Biochemist: The target is a four helix bundle protein from Bacteroidota, with this sequence: MKQVFDLEERMANYSALVLSFCDSIQKTYAGSTIANQLTRSGISVALNYAEAQSAESRKDFVHKMKISLKESRESYMCLRIISKSSLQKSDEMLLNLLKETNELISILVKSIETAKRNLENGNK
The starting binder is: DDDDDEDDKKAKSLFNLFEKAAEENKKDEIDKYFKKFLDLISDPDSDAVVDRLEDKYADKLADVLKYLKDN

Predicted starting complex, target first:
Amino acid sequence: MKQVFDLEERMANYSALVLSFCDSIQKTYAGSTIANQLTRSGISVALNYAEAQSAESRKDFVHKMKISLKESRESYMCLRIISKSSLQKSDEMLLNLLKETNELISILVKSIETAKRNLENGNK
Amino acid sequence: DDDDDEDDKKAKSLFNLFEKAAEENKKDEIDKYFKKFLDLISDPDSDAVVDRLEDKYADKLADVLKYLKDN
């Protein structure tokens, strides 16, 4: 288990942490507004990544990976706004999510760049 | 360049709608424009534009949410 480096599993774990964090956000209208958005975007990161692994073509793979990247960037922005508005109850969970979201964005950017380069070179 | 100006104009227009909806406490419009604004500035086709727009609007969005929290 500790030797499994499965990005799909990592992203599922990320979405679970997002859900747990969103439950802890202050229950005001502002807190609910951003928690609802972060819940949607954070889950979509993992769902779109998983769909990309079953893509029907390299072009379809790039498309679904770009959606996962977009959702990761939306999640990152929500987390930044939560921090700047002090809406979180757990600084530790917030900091962990900020770090993980940024790392997933970097991975997705590199994966998309590689896939686009292979598509241009006709590599299957 | 012209593409940057167009993205900036779209972001400013949509942010103004979001801010106005918040000032008027129109909850359905607040949620709609917040979602649309995040969709706009998180477009993955230009990482540099996304980074610039997110940095430009992070404090502004937080201010609107603090306004909603206080009111």
Structures and outcomes here are all computed, not measured: every verdict on binding rests on a predicted score for the interface. The first variant pairs two mutations, Lys27→Phe in the binder's helix 2 and Asp47→Trp at the start of its helix 3. Lys27 lies against the target's Tyr29 and hydrogen-bonds to it through its backbone; Asp47 forms a salt bridge with the target's Arg73. Is the interaction likely to be reinforced by the pair?

Structural biologist: No, likely undermined, so the start remains the incumbent. Phe27 keeps both contacts with Tyr29, but Trp47 leaves Arg73 and settles on the target's Leu69. Perhaps a large, mostly nonpolar side chain is a poor replacement for one that pairs with Arg73, though the two mutations aren't separated here.

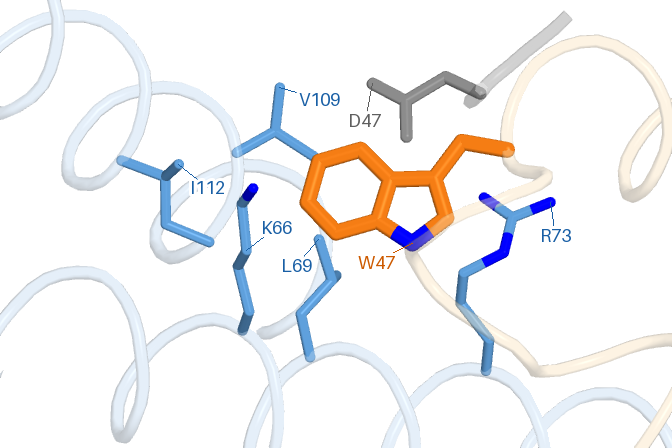
Asp47→Trp near the target's Leu69 and Arg73, with the old side chain in gray, the new one in orange and the target's residues in blue. Dashes in these pictures mark polar contacts in a single prediction; some don't hold up in repeat predictions, and the text doesn't count them.

Biochemist: Next is Leu38→Tyr, in the middle of helix 2. Leu38 packs against the target's Gln37, Glu74 and Met77. Is predicted binding better after the mutation, or not?

Structural biologist: Not. It's predicted to be much worse, and the incumbent stays. The model can't place Tyr38 reliably, so there are no new contacts to read. A plausible reason is size and polarity: a bulkier ring with a hydroxyl has to fit where a compact greasy side chain sat.

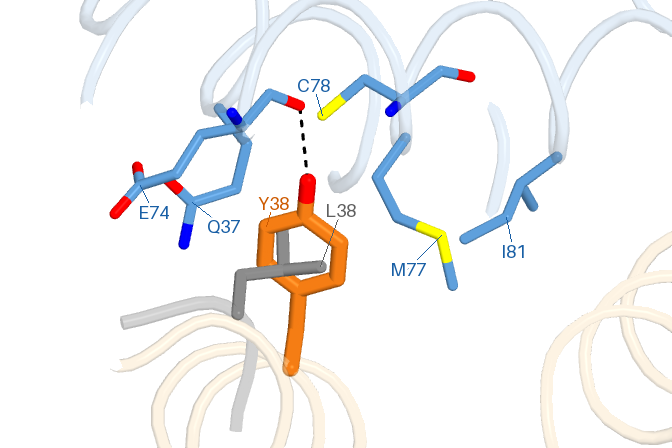
Leu38→Tyr, with the target's Gln37, Glu74 and Met77 among the residues drawn.

Biochemist: Ile41→Leu is a subtler swap, one helical turn further along. Ile41 rests on the target's Met77. Describe the predicted binding consequence.

Structural biologist: Decline. The incumbent is kept. Leu41 still touches Met77, and Asp39 and Ser42 even pick up contacts with the target's Lys70, while Val50 loses its packing on Arg73. Those contacts don't clearly explain the drop.

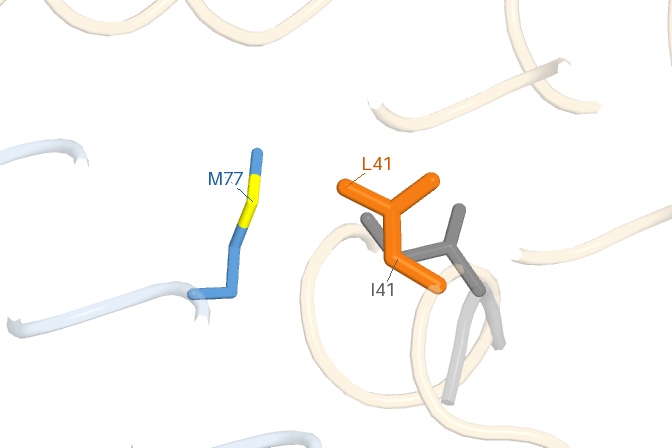
Ile41→Leu beside the target's Met77.

Biochemist: Ser46→Thr falls in the loop between helices 2 and 3, where Ser46 has no steady contact with the target. Is this variant predicted to be the better binder?

Structural biologist: Yes, predicted better, and it becomes the incumbent. Thr46 doesn't touch the target either. The visible change is nearby: the binder's Asp43 now forms a salt bridge with the target's Lys70. Opposite charges suit each other there, but how Thr46 would bring that about isn't evident.

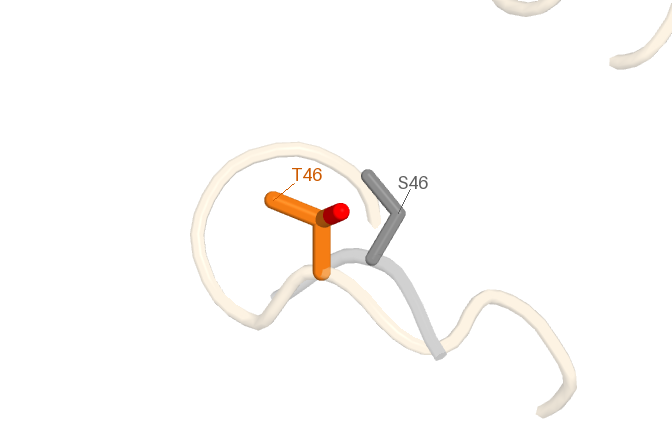
Ser46→Thr in the binder's loop, with no target residue close enough to be drawn.

Biochemist: Now two helix 2 mutations together, Asp39→Glu and Ser42→Gly. Asp39 has a salt bridge with the target's Lys70 but also sits near the like-charged Glu74; Ser42 packs on Glu74. Is the variant a weaker or stronger partner for the target?

Structural biologist: Weaker, it appears, and by a large predicted margin, so the Thr46 design stays. Glu39 makes only marginal contact with Lys70 and Glu74, and Gly42 does little more. Asp43 also loses its salt bridge with Lys70. Weakened charge pairing at Lys70 may be part of the cause, but this pair can't say which mutation matters.

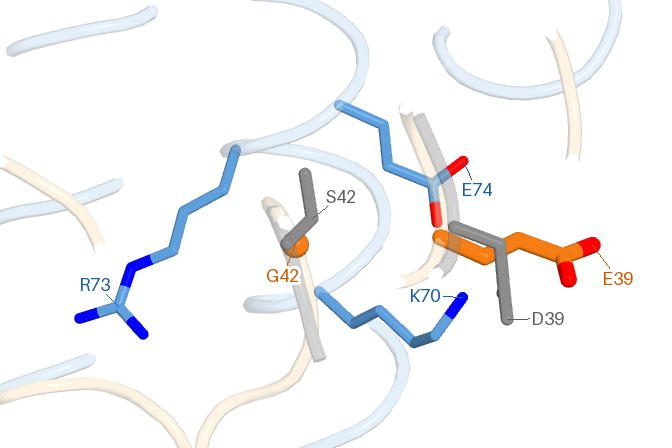
Asp39→Glu and Ser42→Gly near the target's Lys70, Arg73 and Glu74.

Biochemist: Back to position 47, with Asp47→Gln. In the incumbent, Asp47 packs on Arg73 and forms a salt bridge with it. Is this variant expected to keep, gain or lose binding?

Structural biologist: It is likely to gain binding, and it's carried forward. Gln47 gives up the salt bridge but hydrogen-bonds to Arg73. Ser42 now meets Arg73 too, through a backbone hydrogen bond, and its side chain hydrogen-bonds to the backbone of Glu74. My inference is that a polar side chain can serve Arg73 without a full charge, whereas Trp47 offered it no such contact.

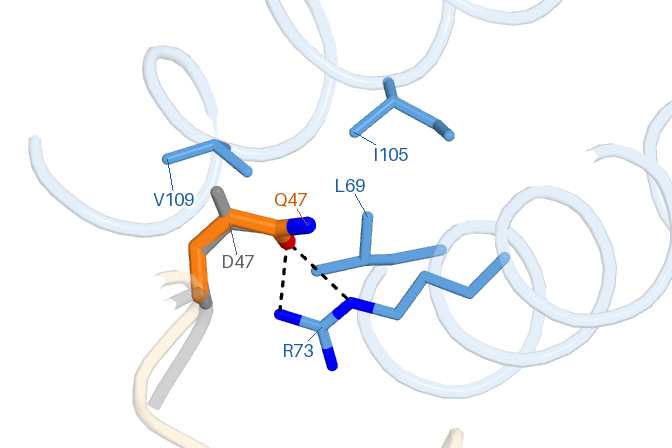
Asp47→Gln, with the target's Arg73, Leu69 and Val109 among the residues drawn.

Biochemist: Pro44→Asp is in the same loop. Pro44 hydrogen-bonds to Arg73 through its backbone. Is the interaction likely to be reinforced?

Structural biologist: No, likely undermined, and severely; the incumbent holds. Asp44 keeps that backbone hydrogen bond, but the surroundings suffer: Asp39 no longer packs on Lys70, Asp43 loses its salt bridge there, and Ser42 loses its backbone bond to Arg73. An acid near Arg73 sounds favorable, so charge alone doesn't account for the result.

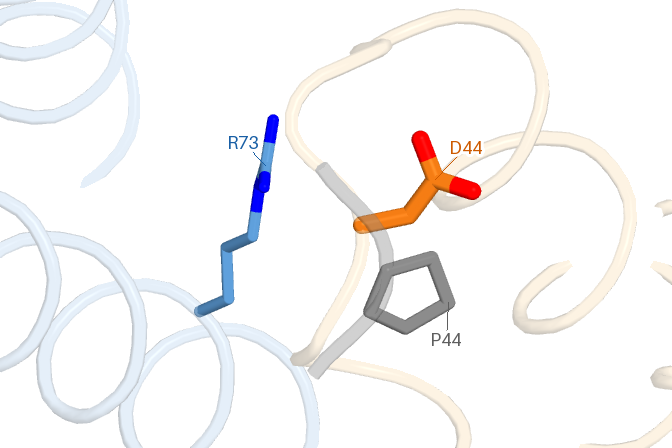
Pro44→Asp beside the target's Arg73.

Biochemist: Lys27 returns, this time as a single mutation to Arg. It still packs on Tyr29 and hydrogen-bonds to it through the backbone. Is predicted binding better, or not?

Structural biologist: Not better; essentially unchanged, so the incumbent stays. Arg27 makes the same two contacts. That fits a swap that preserves the positive charge, at a position where the hydrogen bond comes from the backbone anyway.

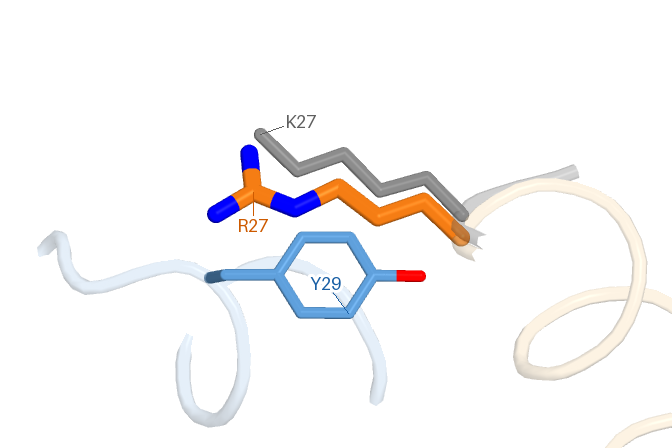
Lys27→Arg beside the target's Tyr29.

Biochemist: Another helix 2 pair: Phe34→Gln and Ser42→Tyr. Phe34 packs among the target's Thr33, Ile34, Gln37 and Ile81, while Ser42 holds its contacts with Arg73 and Glu74. A verdict on the predicted consequence?

Structural biologist: Decline, and a steep one. The incumbent is unchanged. Neither new side chain is placed reliably. Putting polar Gln where an aromatic ring meets Ile34 and Ile81 is a likely problem, but large Tyr42 could contribute as well, and nothing here divides the blame.

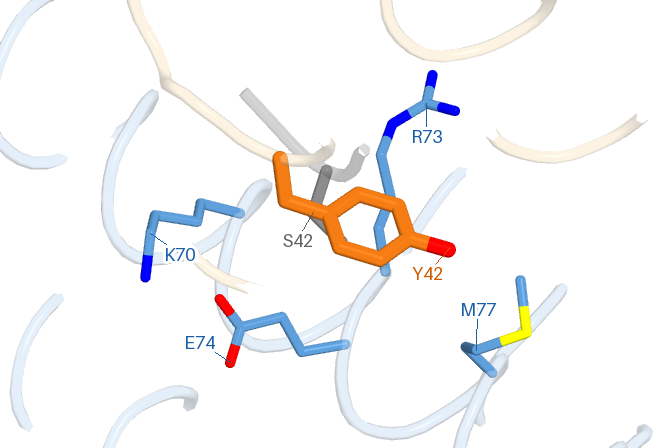
Ser42→Tyr, the second mutation of the pair, near the target's Lys70, Arg73, Glu74 and Met77.

Biochemist: Moving to helix 3, Glu54→Met and Lys66→Asn come together. Glu54 packs on Met77, and Lys66 on the target's Ser85. Is this the better predicted binder?

Structural biologist: Yes, predicted better, and both mutations are carried forward. Met54 reaches Arg73 as well as Met77. Asn66 still packs on Ser85 and adds hydrogen bonds to Ser86, to both its side chain and its backbone. Met54 plausibly suits Met77 because both are nonpolar, but the gain belongs to the pair for now.

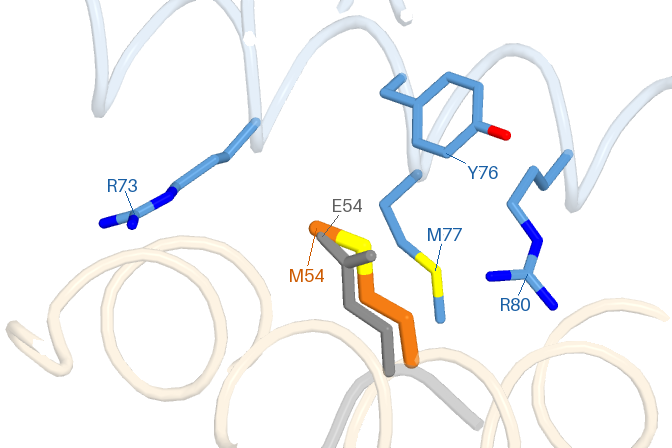
Glu54→Met, with the target's Arg73, Tyr76, Met77 and Arg80 drawn.

Biochemist: Ser42→Gly now comes alone. Ser42 packs on Arg73, bonds to it through the backbone, and hydrogen-bonds from its side chain to the backbone of Glu74. Is the variant a weaker or stronger partner?

Structural biologist: Apparently neither, by prediction, and the incumbent stays. Gly42 keeps the backbone bond to Arg73, which needs no side chain, and loses the rest. That shifts some suspicion for the earlier failed pair onto Asp39→Glu, although the background has changed since.

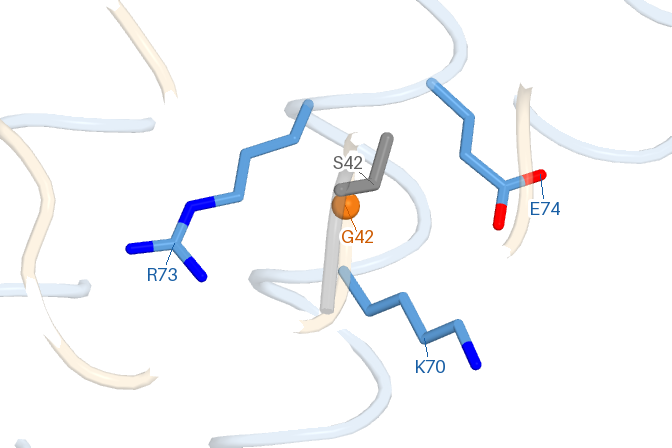
Ser42→Gly near the target's Lys70, Arg73 and Glu74.

Biochemist: Leu65→Phe is further along helix 3. Leu65 packs on Ile34, Ile81 and Leu87 of the target. Is the variant expected to keep, gain or lose binding?

Structural biologist: Likely to gain binding, so Phe65 joins the incumbent. It retains all three contacts and extends to Ala30 and Thr33. The larger aromatic side chain probably covers more of this mostly nonpolar patch. Asp31 and Phe34 give up their contacts with Thr33 in exchange.

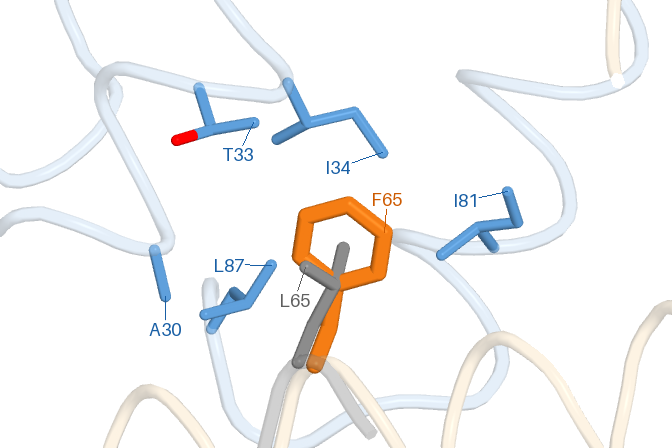
Leu65→Phe among the target's Ala30, Thr33, Ile34, Ile81 and Leu87.

Biochemist: Two acidic positions change next: Asp31→Glu in helix 2 and Asp45→Ser in the loop. Asp31 hydrogen-bonds to Tyr29, and Asp45 forms a salt bridge with the target's Lys66. Is the interaction likely to be reinforced?

Structural biologist: No, likely left as is, and the incumbent stays. Glu31 keeps the hydrogen bond and also packs on Tyr29, as expected from a slightly longer acid. Ser45 loses the salt bridge and only grazes Arg73, with no clear predicted cost to the pair.

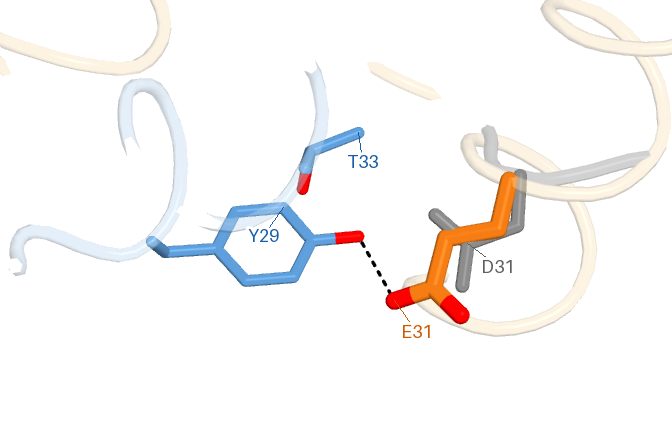
Asp31→Glu near the target's Tyr29 and Thr33.

Biochemist: Ala62→Lys, in helix 3, puts a positive charge where Ala62 packs on the target's Lys84 and Ser85. Better predicted binding, or not?

Structural biologist: Not better; about the same, so no change to the incumbent. Lys62 touches the same two residues. Like charges near Lys84 might be expected to hurt, yet no clear penalty appears.

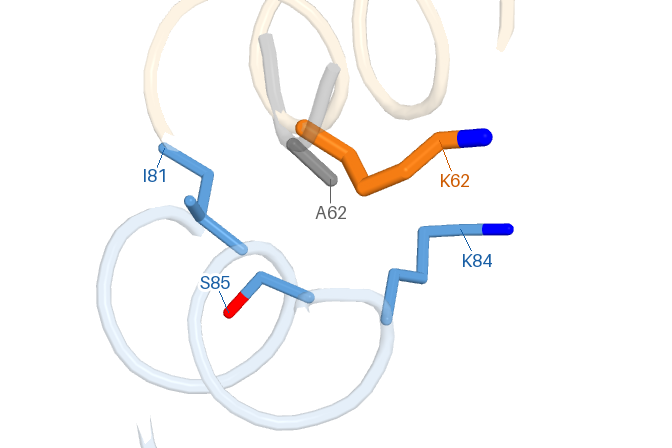
Ala62→Lys near the target's Ile81, Lys84 and Ser85.

Biochemist: Lys35→Gly removes a helix 2 side chain that has only slight contact with the target's Gln37. The predicted consequence?

Structural biologist: None. The incumbent remains. Gly35 has no steady contact, and little was there to lose.

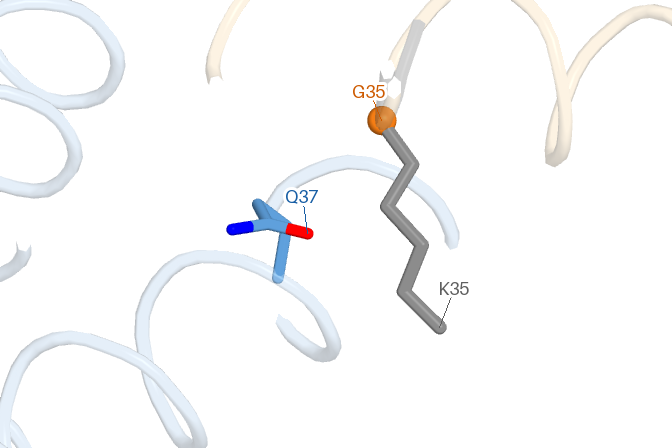
Lys35→Gly near the target's Gln37.

Biochemist: Ile41 is revisited as Ile41→Val, again starting from packing on Met77. Is it the better predicted binder?

Structural biologist: No, predicted comparable, and it isn't adopted. Val41, being smaller, loses steady contact with Met77. Yet Leu41, which kept that contact, scored worse in an earlier background, so touching Met77 can't be the whole story here.

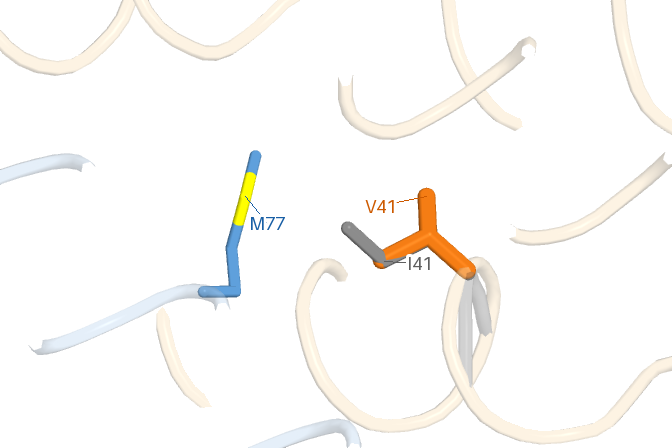
Ile41→Val beside the target's Met77.

Biochemist: Asp59→Arg reverses a charge in helix 3. Asp59 packs on Lys84 and forms a salt bridge with it. Weaker or stronger partner?

Structural biologist: Apparently neither, by prediction; the incumbent stands. Arg59 ends up near Lys84 with the same charge, an unfavorable pairing on paper. The salt bridge therefore seems to contribute little, perhaps because it is exposed to water, but the contacts don't settle that.

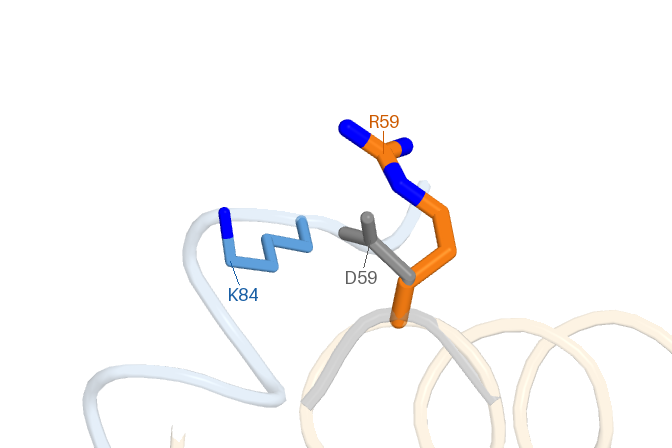
Asp59→Arg near the target's Lys84.

Biochemist: Asp45→Asn tests the loop's salt bridge with Lys66 on its own. Is binding expected to be kept, gained or lost?

Structural biologist: Likely to be kept, with no change of incumbent. Asn45 has only faint contact with Lys66 and Arg73. As with Ser45, losing the charge here carries no clear predicted cost.

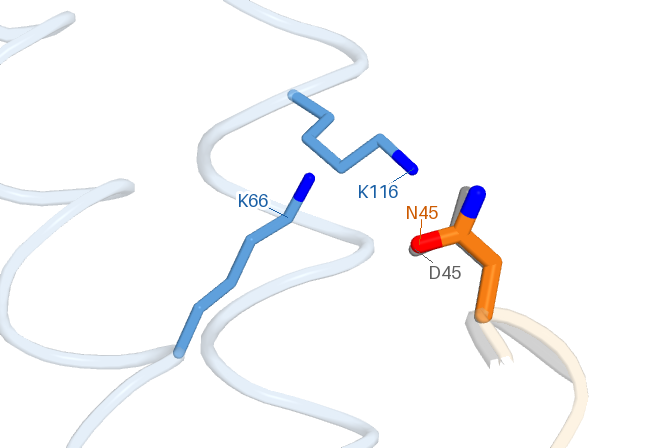
Asp45→Asn near the target's Lys66 and Lys116.

Biochemist: Last, Asn66→Lys restores the original residue at position 66. Asn66 packs on Ser85 and hydrogen-bonds to Ser86. Is the interaction likely to be reinforced?

Structural biologist: No, likely left as is, so Asn66 stays. Lys66 keeps the packing on Ser85 but loses both hydrogen bonds to Ser86. Since reverting costs nothing clear, Met54 probably accounts for most of the earlier pair's gain, with the caveat that Phe65 arrived in between.

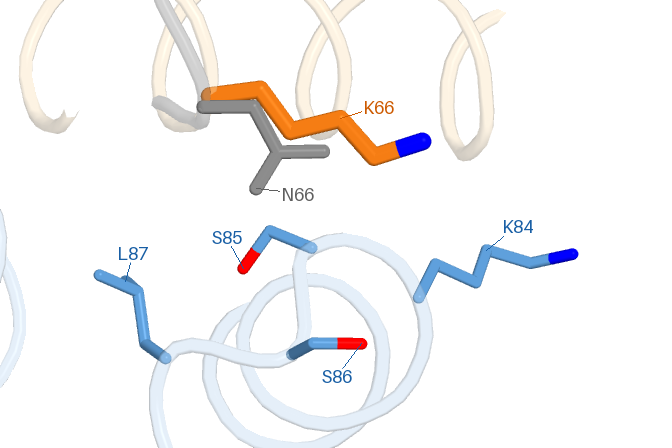
Asn66→Lys near the target's Lys84, Ser85, Ser86 and Leu87.

Biochemist: Which design finishes as the overall best?

Structural biologist: The one with Thr46, Gln47, Met54, Phe65 and Asn66, predicted to be far better than the start. Its sequence is: DDDDDEDDKKAKSLFNLFEKAAEENKKDEIDKYFKKFLDLISDPDTQAVVDRLMDKYADKLADVFNYLKDN

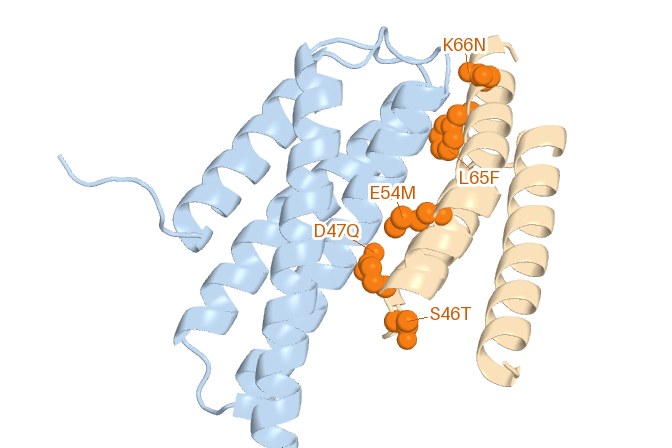
The whole final complex, with the target in pale blue, the binder in pale orange and the side chains that differ from the start as orange spheres.

Biochemist: So what does this target want from a binder?

Structural biologist: The predictions favor a nonpolar core flanked by selective polar contacts. Phe65 is the clearest case, an aromatic covering Ile34, Ile81 and Leu87. Leu38 should stay compact and greasy, and Phe34 is probably best left aromatic, though it was only tested alongside Ser42→Tyr. Met54 suits the area around Met77.

Around Arg73, position 47 favors a polar side chain, with Gln ahead of Asp; Trp fared poorly, but only in a pair. Keep Pro44, and be wary of changing Asp39, whose partner Lys70 seems to want an acid of the right length. Ile41 tolerates Val better than Leu, for reasons that remain unclear.

Positions 27, 35, 45, 59, 62 and 66 look forgiving to the changes tried singly, as does Ser42 when it becomes Gly. The thing to avoid is assuming that every visible salt bridge matters: those at 45 and 59 can go without a clear predicted loss.